The nanobody studied here sits on a largely greasy face of its target, an acyltransferase from Archaea (the chain shown may be one domain of it). Strands supply isoleucine, valine, leucine and phenylalanine, along with a histidine and an aspartate. Loops at the edge add an asparagine, an arginine and more hydrophobic side chains, and a helix near the chain's end contributes a leucine. All structures and binding effects described here are computed estimates, and only experiments could confirm them.

Target sequence: MPGLGALVLRRLGAKMGQGAIASFVADPYMIEMGDGSMAGGGSIISGHIFDRGKLRVGKIKIGKNVVIGGNSVVFPDVEIGDNSVVGALSLVTSGTRIPPNQVWAGIPARPMMTIDGKPLREEKDKNSEAGGLS
Starting nanobody: EVQLVESGGGLVQPGGSLRLSCAASDYTFSIILMGWYRQAPGKGREFVAAIFWNGDTQYADSVKGRFTISRDNSKNTVYLQMNSLRAEDTAVYYCAALVLSSDFGIYWGQGTQVTVSS

Here is the predicted structure of the unmutated complex.
């Protein structure tokens, strides 16, 4: 029952836009999802994560018309710009800022292309971010 | 407490193979994915491979075609088959699990050393 979750999430403090659909959301009061955005089945959006003895907390702001693919995870302290797509089976790690109109995917999620198909592949994959999960 | 136990590391020649195992000894958690990260001296931990609760897999580009992640049918043990090993694969390999329980968190094993050297 995807649509029923938005009403409950709003009562728990989430800012859910018109037609927004989420799957699992932890810490709804830290979450904003703009109009028409959807998170696929099995996805997790969480305002906190415990890692190596530390609790990291942060707001998550998802713009309008964003698609978060199934079984993907969004960590605390993330912003996703309007019209962007997170591919399935992807981890959007803390501190990530996804510009509007881009497709990101992977572990950790990285830019793949613009929404209209222009490649965004970068040379940074050989020295990847420290930790990958934080 | 740490509930992930790795095994299978060691010294191997370039072009050789190793098989890593990771057993989750506490079965009360909802495991979203299990996988492997590695850390070479002076570097941060980097993603290697993961298997999700539904059986789907993801690999780092640097290991695609050489490494295979798999899961025991019991779903509490994952394996990393590492073939065509190279010097740059030398690292401590950590098993990791992303778990949804009473809290949302990442659990790490203690790590197992893989050394690829002639």
């Amino acid at each position: 029952m995807p649509g029923l979750g938005a009403l409950v999430l709003r009562r728990l403090g989430a800012k859910m836009g018109q037609g927004a659909i989420a799957s699992f959301v932890a810490d709804p009061y830290m979450i904003e999802m703009g109009d028409g955005s959807m998170a696929g089945g099995g996805s997790i959006i969480s305002g906190h994560i415990f890692d190596r003895g530390k609790l990291r907390v942060g707001k998550i702001k998802i713009g309008k018309n964003v698609v978060i693919g199934g079984n993907s995870v969004v960590f605390p302290d993330v912003e996703i710009g309007d019209n962007s797509v997170v591919g399935a089976l992807s981890l959007v790690t803390s501190g990530t800022r996804i510009p509007p109109n881009q497709v990101w995917a992977g572990i950790p999620a990285r830019p793949m292309m613009t929404i209209d198909g222009k490649p965004l592949r970068e040379e940074k994959d050989k020295n990847s971010e420290a930790g990958g999960l934080s | 407490e740490v509930q992930l136990v790795e095994s299978g590391g060691g010294l191997v020649q370039p072009g050789g193979s190793l098989r890593l195992s990771c057993a989750a000894s506490d079965y009360t958690f909802s495991i979203i994915l299990m996988g492997w990260y590695r850390q070479a001296p002076g570097k941060g931990r980097e993603f290697v491979a993961a298997i999700f609760w539904n059986g789907d897999t993801q690999y780092a580009d640097s290991v695609k075609g050489r490494f295979t992640i798999s899961r025991d049918n019991s779903k509490n043990t994952v394996y990393l088959q590492m073939n065509s090993l190279r010097a740059e694969d030398t690292a401590v390999y950590y098993c990791a699990a992303l778990v949804l329980s009473s809290d949302f968190g990442i659990y790490w094993g203690q790590g197992t050393q893989v050394t690829v050297s002639s």

Residues are numbered sequentially along each chain. In the starting model, the binder's CDR3 lies along the strands. Its Phe104 packs on the target's Ile44, Ser46, His48, Ile49 and Val73, and its Ile106 on Ile49, Asp51 and Leu133. Both pair backbone to backbone with the target's Phe50. CDR2 covers the loop side: Phe52 packs on Leu89, Leu91 and Ile107, Trp53 hydrogen-bonds to Asn71, and Gln58 hydrogen-bonds to the backbone of Leu89. Each mutant below is built on the template, the best design so far, and replaces it only if its predicted binding is better.

The first mutant is A50I + F104M, in CDR2 and CDR3. It is expected to be a much weaker binder. Ala50 only grazes the target's Ile107, whereas Phe104 covers five target residues. The model finds no dependable placement for the mutant, so its contacts can't be read. Losing the aromatic ring of Phe104 may contribute, but the bulkier Ile50 could equally be at fault.

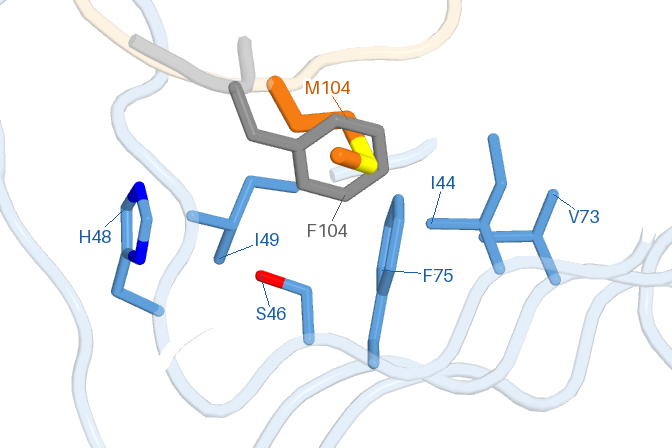
Close-up of F104M, with the old side chain in gray, the new one in orange and target residues, including Ile44, His48, Ile49 and Val73, in blue. Throughout, dashed lines are the polar contacts of just the one model drawn; only those that persist from model to model count as bonds in the text.

Next comes D56Y + L98W, which puts an aromatic ring at one position in CDR2 and another in CDR3. Predicted binding is far weaker. In the template, Asp56 packs on the target's Leu89 and Leu98 on its Val73. Neither new side chain is placed reliably. Both are much larger than what they replace, so crowding is a plausible cause, though the pair can't be separated.

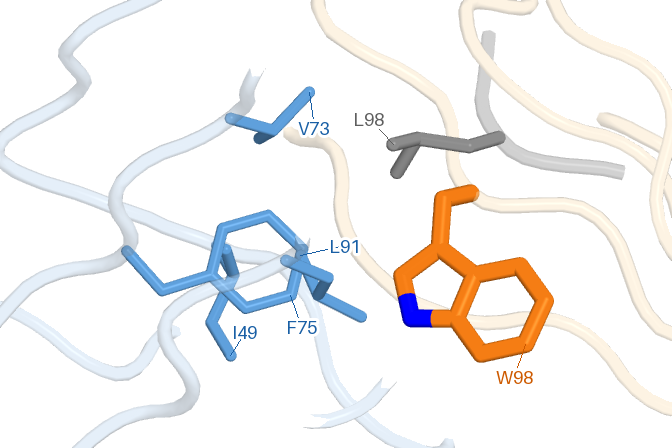
Close-up of L98W beside the target's Ile49, Val73, Phe75 and Leu91.

F104L + I106F changes two CDR3 residues that face the strands, moving the phenylalanine from one position to the other. This mutant is predicted to improve binding, and it becomes the template. Leu104 keeps only Ile49 of the target residues that Phe104 packed on. Phe106 gives up Ile49 and Leu133 but gains Phe75 and Leu91 while keeping Asp51. Both backbone pairings with the target's Phe50 survive. The gain may come from the aromatic ring suiting position 106, near Phe75, but it belongs to the pair.

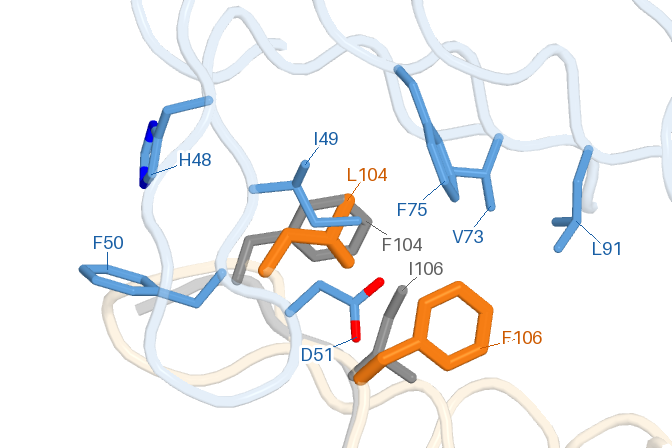
Close-up of I106F and F104L, with the target's His48, Ile49, Phe50, Asp51, Val73, Phe75 and Leu91.

F52Y + L98R adds a hydroxyl in CDR2 and a positive charge in CDR3. The combination is expected to hurt binding severely. The template's Phe52 packs on the target's Leu89 and Ile107, and Leu98 on Val73, but the mutant has no trustworthy pose to compare. A charged arginine is a poor match for a valine, which makes L98R a reasonable suspect.

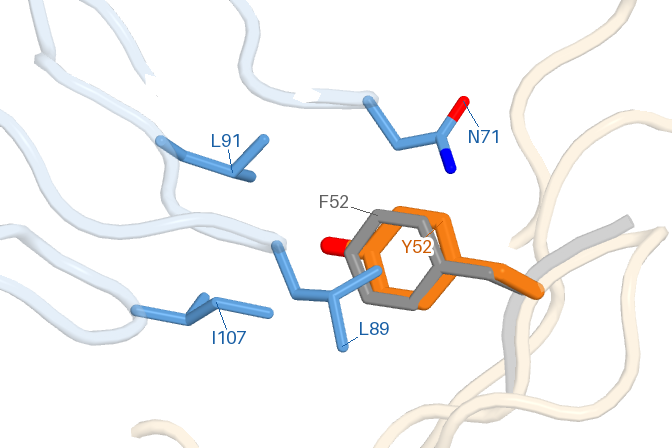
Close-up of F52Y, laid onto the earlier design's pose, near the target's Asn71, Leu89, Leu91 and Ile107.

F52L + D56E stays within CDR2, trading a ring for a smaller aliphatic chain and lengthening an acid. Predicted binding is greatly reduced. Phe52 and Asp56 both pack on the target's Leu89 in the template, and Phe52 also reaches Ile107. The mutant's interface can't be modelled with confidence. Since D56E preserves the charge, the lost ring at 52 looks the likelier problem, but this mutant alone can't show it.

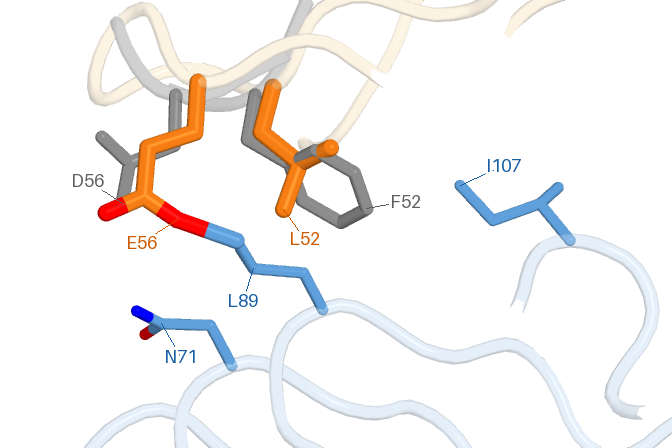
Close-up of F52L and D56E by the target's Asn71, Leu89 and Ile107.

With D56S + Q58R, one CDR2 position loses a negative charge and another gains a positive one. The mutant is expected to be a far weaker binder. Yet the contacts look healthy: Ser56 still packs on the target's Leu89, and Arg58 keeps Gln58's packing on Leu89 and Ile107 while hydrogen-bonding to the backbones of both Ala88 and Leu89. These contacts don't explain the drop.

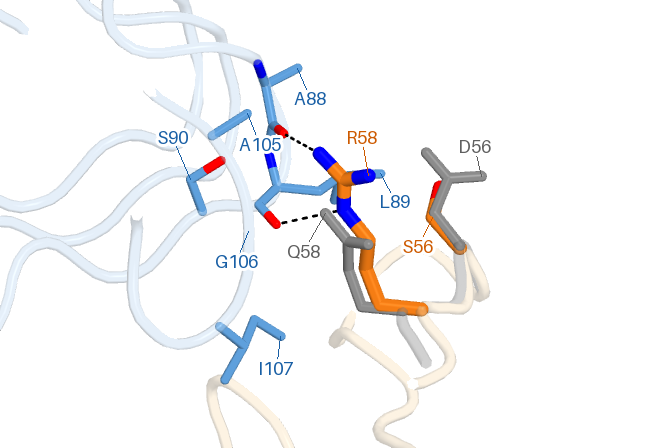
Close-up of Q58R and D56S, with the target's Ala88, Leu89, Ser90, Ala105, Gly106 and Ile107.

L100Y + D103S alters two CDR3 residues. Predicted binding is essentially unchanged, so the template stays. Tyr100 keeps Leu100's packing on the target's Phe24 and adds Ala26. Ser103 still packs on His48 and Phe50 but loses Asp103's hydrogen bond to His48. Nearby, Leu98 gains contact with Phe75 and Leu91. Gains and losses may simply offset each other, which would suggest that the Asp103 hydrogen bond isn't indispensable.

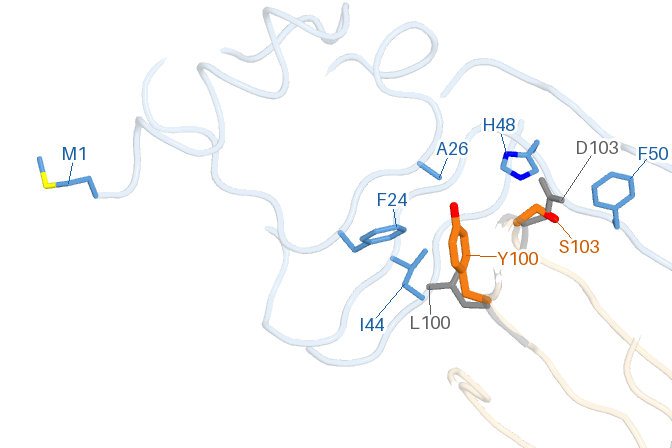
Close-up of L100Y and D103S, with target residues including Phe24, Ala26, His48 and Phe50.

F52Y + D103N again adds a hydroxyl at CDR2 position 52, this time with a neutral amide in place of the CDR3 acid. Binding is predicted to be severely impaired. Phe52 packs on the target's Leu89 and Ile107, and Asp103 hydrogen-bonds to His48, but neither replacement settles into a reliable position. Position 103 has just accepted a neutral serine in another pair, so suspicion leans towards F52Y without proving it.

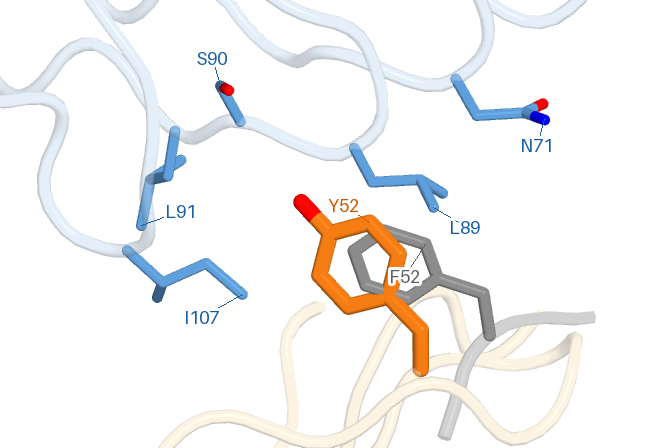
Close-up of F52Y near the target's Asn71, Leu89, Ser90, Leu91 and Ile107.

F52L + L104D shrinks the CDR2 ring and puts an acid in the middle of CDR3. Predicted binding is much weaker. The template's Leu104 packs on the target's Ile49 and pairs through its backbone with Phe50, and no confident arrangement replaces this. A negative charge is poorly suited to an isoleucine surface, a likely contributor alongside the loss of Phe52.

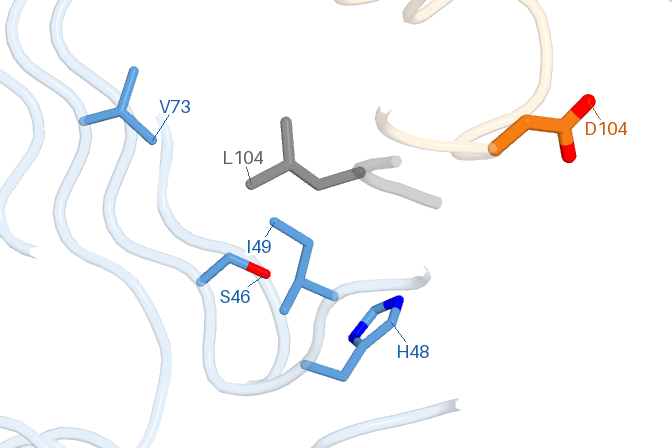
Close-up of L104D, laid onto the earlier design's pose, near the target's Ser46, His48, Ile49 and Val73.

I32T + L98M makes a CDR1 residue smaller and more polar, and swaps leucine for flexible methionine in CDR3. It is expected to hurt binding badly. Ile32 packs on the target's Ile44 and Leu98 on Val73; the mutant's own contacts remain unresolved. Threonine offers less greasy surface to Ile44, but the blame can't be divided between the two mutations.

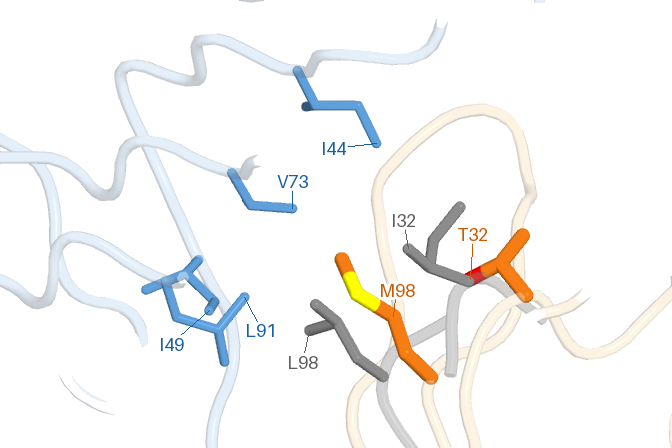
Close-up of L98M and I32T, laid onto the earlier design's pose, with the target's Ile44, Ile49, Val73 and Leu91.

D56E + D103K lengthens the CDR2 acid and reverses the charge in CDR3. Predicted binding is stronger, and this mutant is the new template. Glu56 keeps the packing on the target's Leu89. Lys103 loses the hydrogen bond to His48 but still packs on Phe50, while the backbone of Leu104 now hydrogen-bonds to His48 and Leu98 reaches Phe75. Lysine's long carbon chain may suit Phe50, though the improvement belongs to both mutations together.

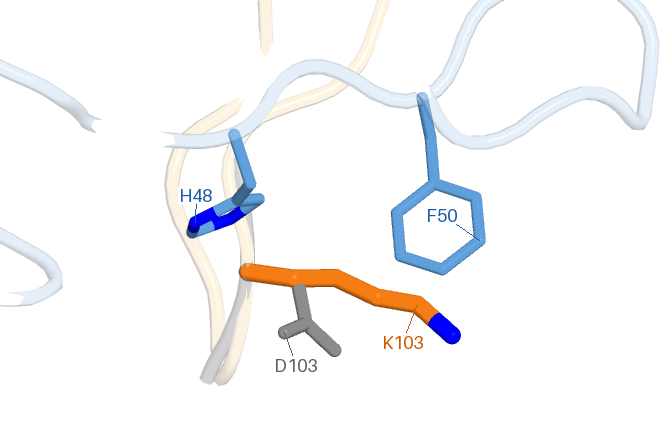
Close-up of D103K beside the target's His48 and Phe50.

Q58S + F106Y shortens a CDR2 side chain and adds a hydroxyl to the CDR3 ring. The mutant is predicted to bind far less well. Ser58 only brushes the target's Ile107, losing Gln58's hydrogen bond to the backbone of Leu89 and its packing there. Tyr106 keeps Phe75 and the backbone pairing with Phe50 but drops Asp51, and Leu33 in CDR1 lets go of Leu91. Serine is probably too short to replace glutamine.

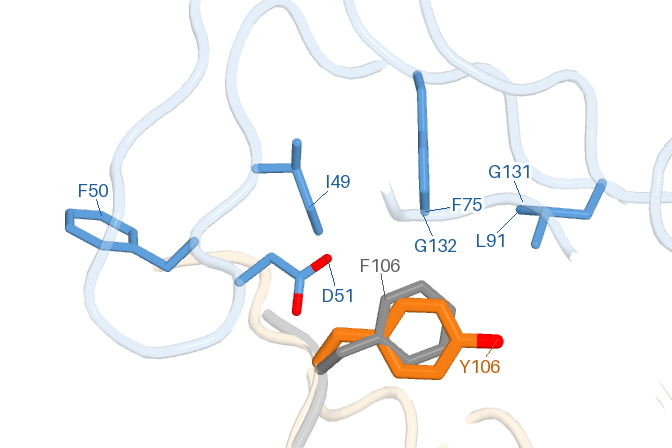
Close-up of F106Y, with target residues including Ile49, Phe50, Asp51, Phe75 and Leu91.

E56S + G105A removes the acid from CDR2 and adds a methyl group in CDR3. It is expected to help binding, and it takes over as the template. Ser56 still packs on the target's Leu89, so the charge isn't needed for that contact. Ala105 packs on Phe50, which Gly105 merely skims, and Leu104 gains His48 and Phe75. The extra methyl plausibly helps, but the two mutations aren't tested apart.

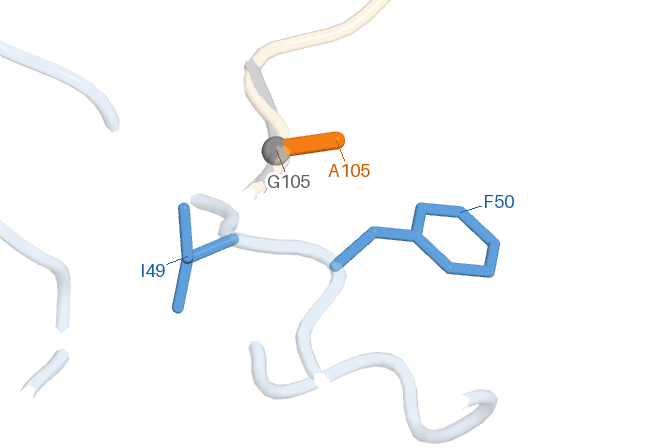
Close-up of G105A at the target's Ile49 and Phe50.

A50V + F52Y enlarges one CDR2 side chain and adds a hydroxyl to another. Predicted binding is sharply reduced. Tyr52 keeps Phe52's packing on the target's Leu89 and Ile107 and even gains a hydrogen bond to the backbone of Leu89, while Val50 touches Ile107 as lightly as Ala50 did. Elsewhere, Leu33 loses Leu91, and Phe106 loses Asp51 and Ser134. The added hydrogen bond evidently doesn't make up for whatever is lost.

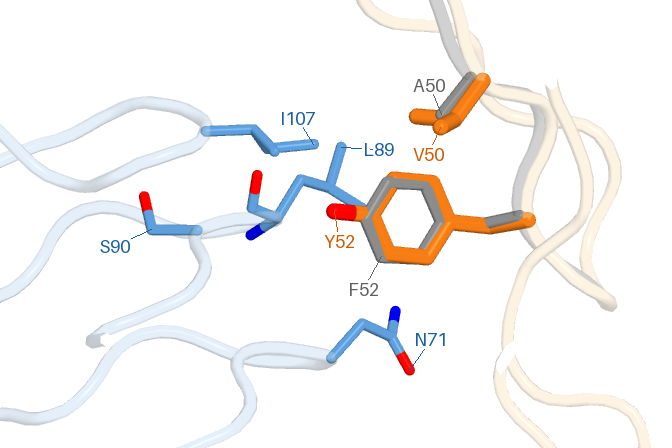
Close-up of F52Y and A50V, with the target's Asn71, Leu89, Ser90 and Ile107.

F52Y + S56Y places two tyrosines in CDR2. This is expected to be a much weaker binder. Tyr52 again packs on the target's Leu89 and Ile107 and bonds to the Leu89 backbone, and Tyr56 still packs on Leu89. The losses lie farther away: Leu33 from Leu91, Arg45 from Leu133, and Leu104 from His48. Accommodating the added bulk may disturb the wider fit.

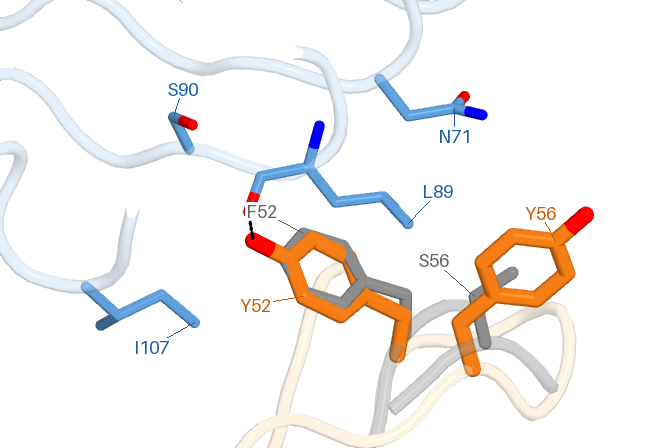
Close-up of F52Y and S56Y beside the target's Asn71, Leu89, Ser90 and Ile107.

T57F + L98Y introduces a ring in CDR2 and another in CDR3. The pair is predicted to impair binding severely. Thr57 scarcely meets the target's Leu89, whereas Leu98 packs on Val73 and Phe75. The mutant yields no pose worth interpreting. Size is a possible culprit at either position.

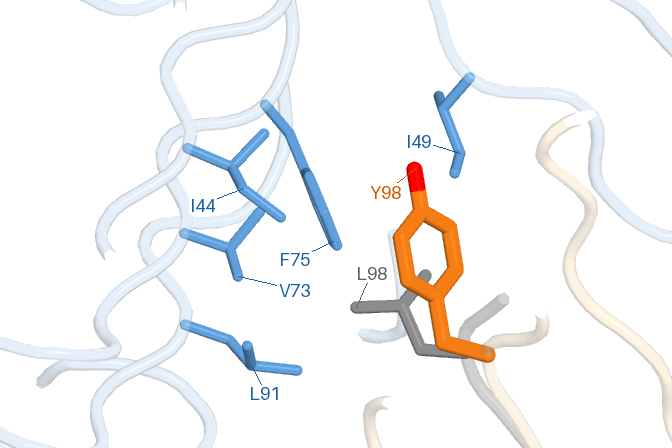
Close-up of L98Y, laid onto the earlier design's pose, near the target's Ile44, Ile49, Val73, Phe75 and Leu91.

F52Y + F106Y adds a hydroxyl to a ring in each of CDR2 and CDR3. Predicted binding is far weaker. Tyr52 keeps its packing and gains the hydrogen bond to the target's Leu89 backbone. Tyr106 retains Asp51, Phe75, Leu133 and the pairing with Phe50, but loses Ser134. Leu33 also loses Leu91, Arg45 loses Leu133, and Trp53 loses its hydrogen bond to Asn71. The extra polarity may be unwelcome at these greasy contacts.

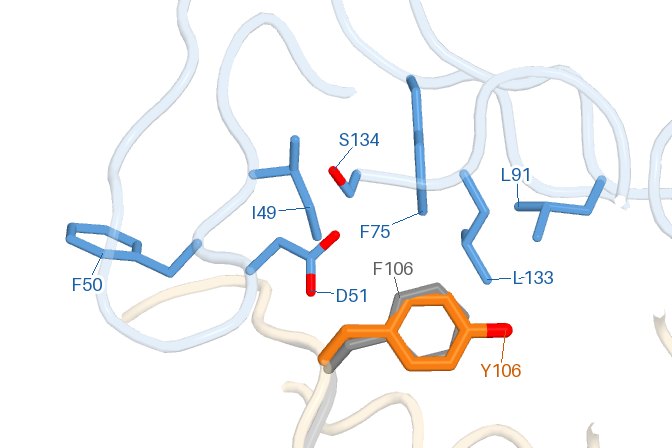
Close-up of F106Y, with target residues including Phe50, Asp51, Phe75, Leu133 and Ser134.

F52L + S56N shortens the CDR2 ring position and enlarges its polar neighbour. It is expected to hurt binding greatly. Leu52 holds on to the target's Leu89 but no longer reaches Ile107, while Asn56 packs on Leu89 as Ser56 did. Leu33 loses Leu91, and Phe106 loses Ser134. The smaller side chain at 52 probably leaves part of the surface uncovered.

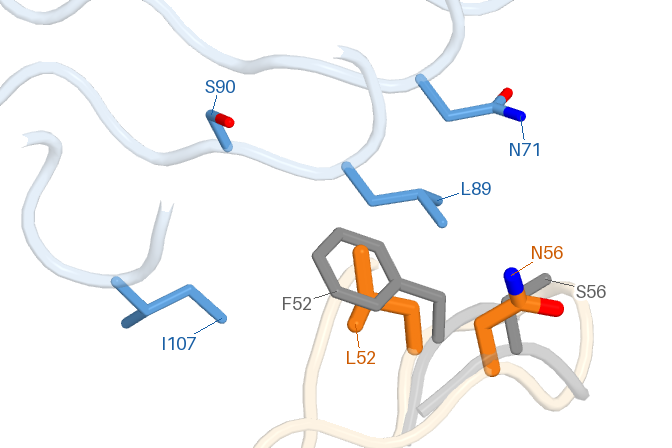
Close-up of F52L and S56N near the target's Asn71, Leu89, Ser90 and Ile107.

The best design overall is therefore the E56S + G105A mutant, which differs from the start by D56S, D103K, F104L, G105A and I106F. Its predicted binding is far stronger than the starting design's, and its modelled interface is confident.

Final nanobody: EVQLVESGGGLVQPGGSLRLSCAASDYTFSIILMGWYRQAPGKGREFVAAIFWNGSTQYADSVKGRFTISRDNSKNTVYLQMNSLRAEDTAVYYCAALVLSSKLAFYWGQGTQVTVSS

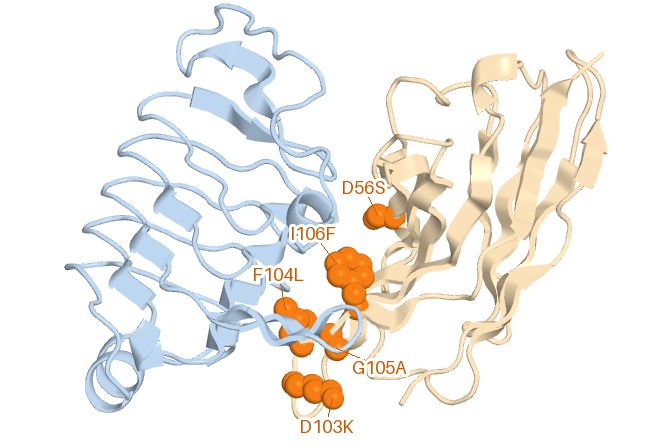
The whole final complex, with the target in pale blue, the binder in pale orange, and the side chains that differ from the start as orange spheres.

What this target wants, as far as the predictions go, is a greasy, closely fitted CDR3 beside a CDR2 that keeps its aromatic anchor. At binder position 106, they favor phenylalanine, which packs on the target's Asp51, Phe75, Leu133 and Ser134; tyrosine there fares badly in both pairs tried. At 104, leucine works alongside Phe106, while aspartate appears in a failing pair. Alanine at 105 and lysine at 103 both belong to improved pairs and pack on the target's Phe50. Position 103 also seems to accept serine.

In CDR2, phenylalanine at 52 is the clearest preference. Every pair that changes it to tyrosine or leucine is predicted to be much worse, even when tyrosine gains a hydrogen bond, although it is never tested alone. Position 56 is more forgiving: glutamate and serine both occur in improved pairs, so a small or acidic side chain can serve next to the target's Leu89, while tyrosine appears only in failures. Glutamine at 58 is worth keeping for its hydrogen bond to the Leu89 backbone, since the pairs with arginine or serine there both do poorly.

Leucine at 98, against the target's Val73 and Phe75, also looks worth preserving: tryptophan, arginine, methionine and tyrosine all appear in failing pairs, each with a partner that may share the blame. The predictions favor avoiding charge against the isoleucine and valine surface, extra hydroxyls on the key rings, and added bulk where the fit is already close. Because every mutant carries two mutations, testing them singly would be the most useful next step.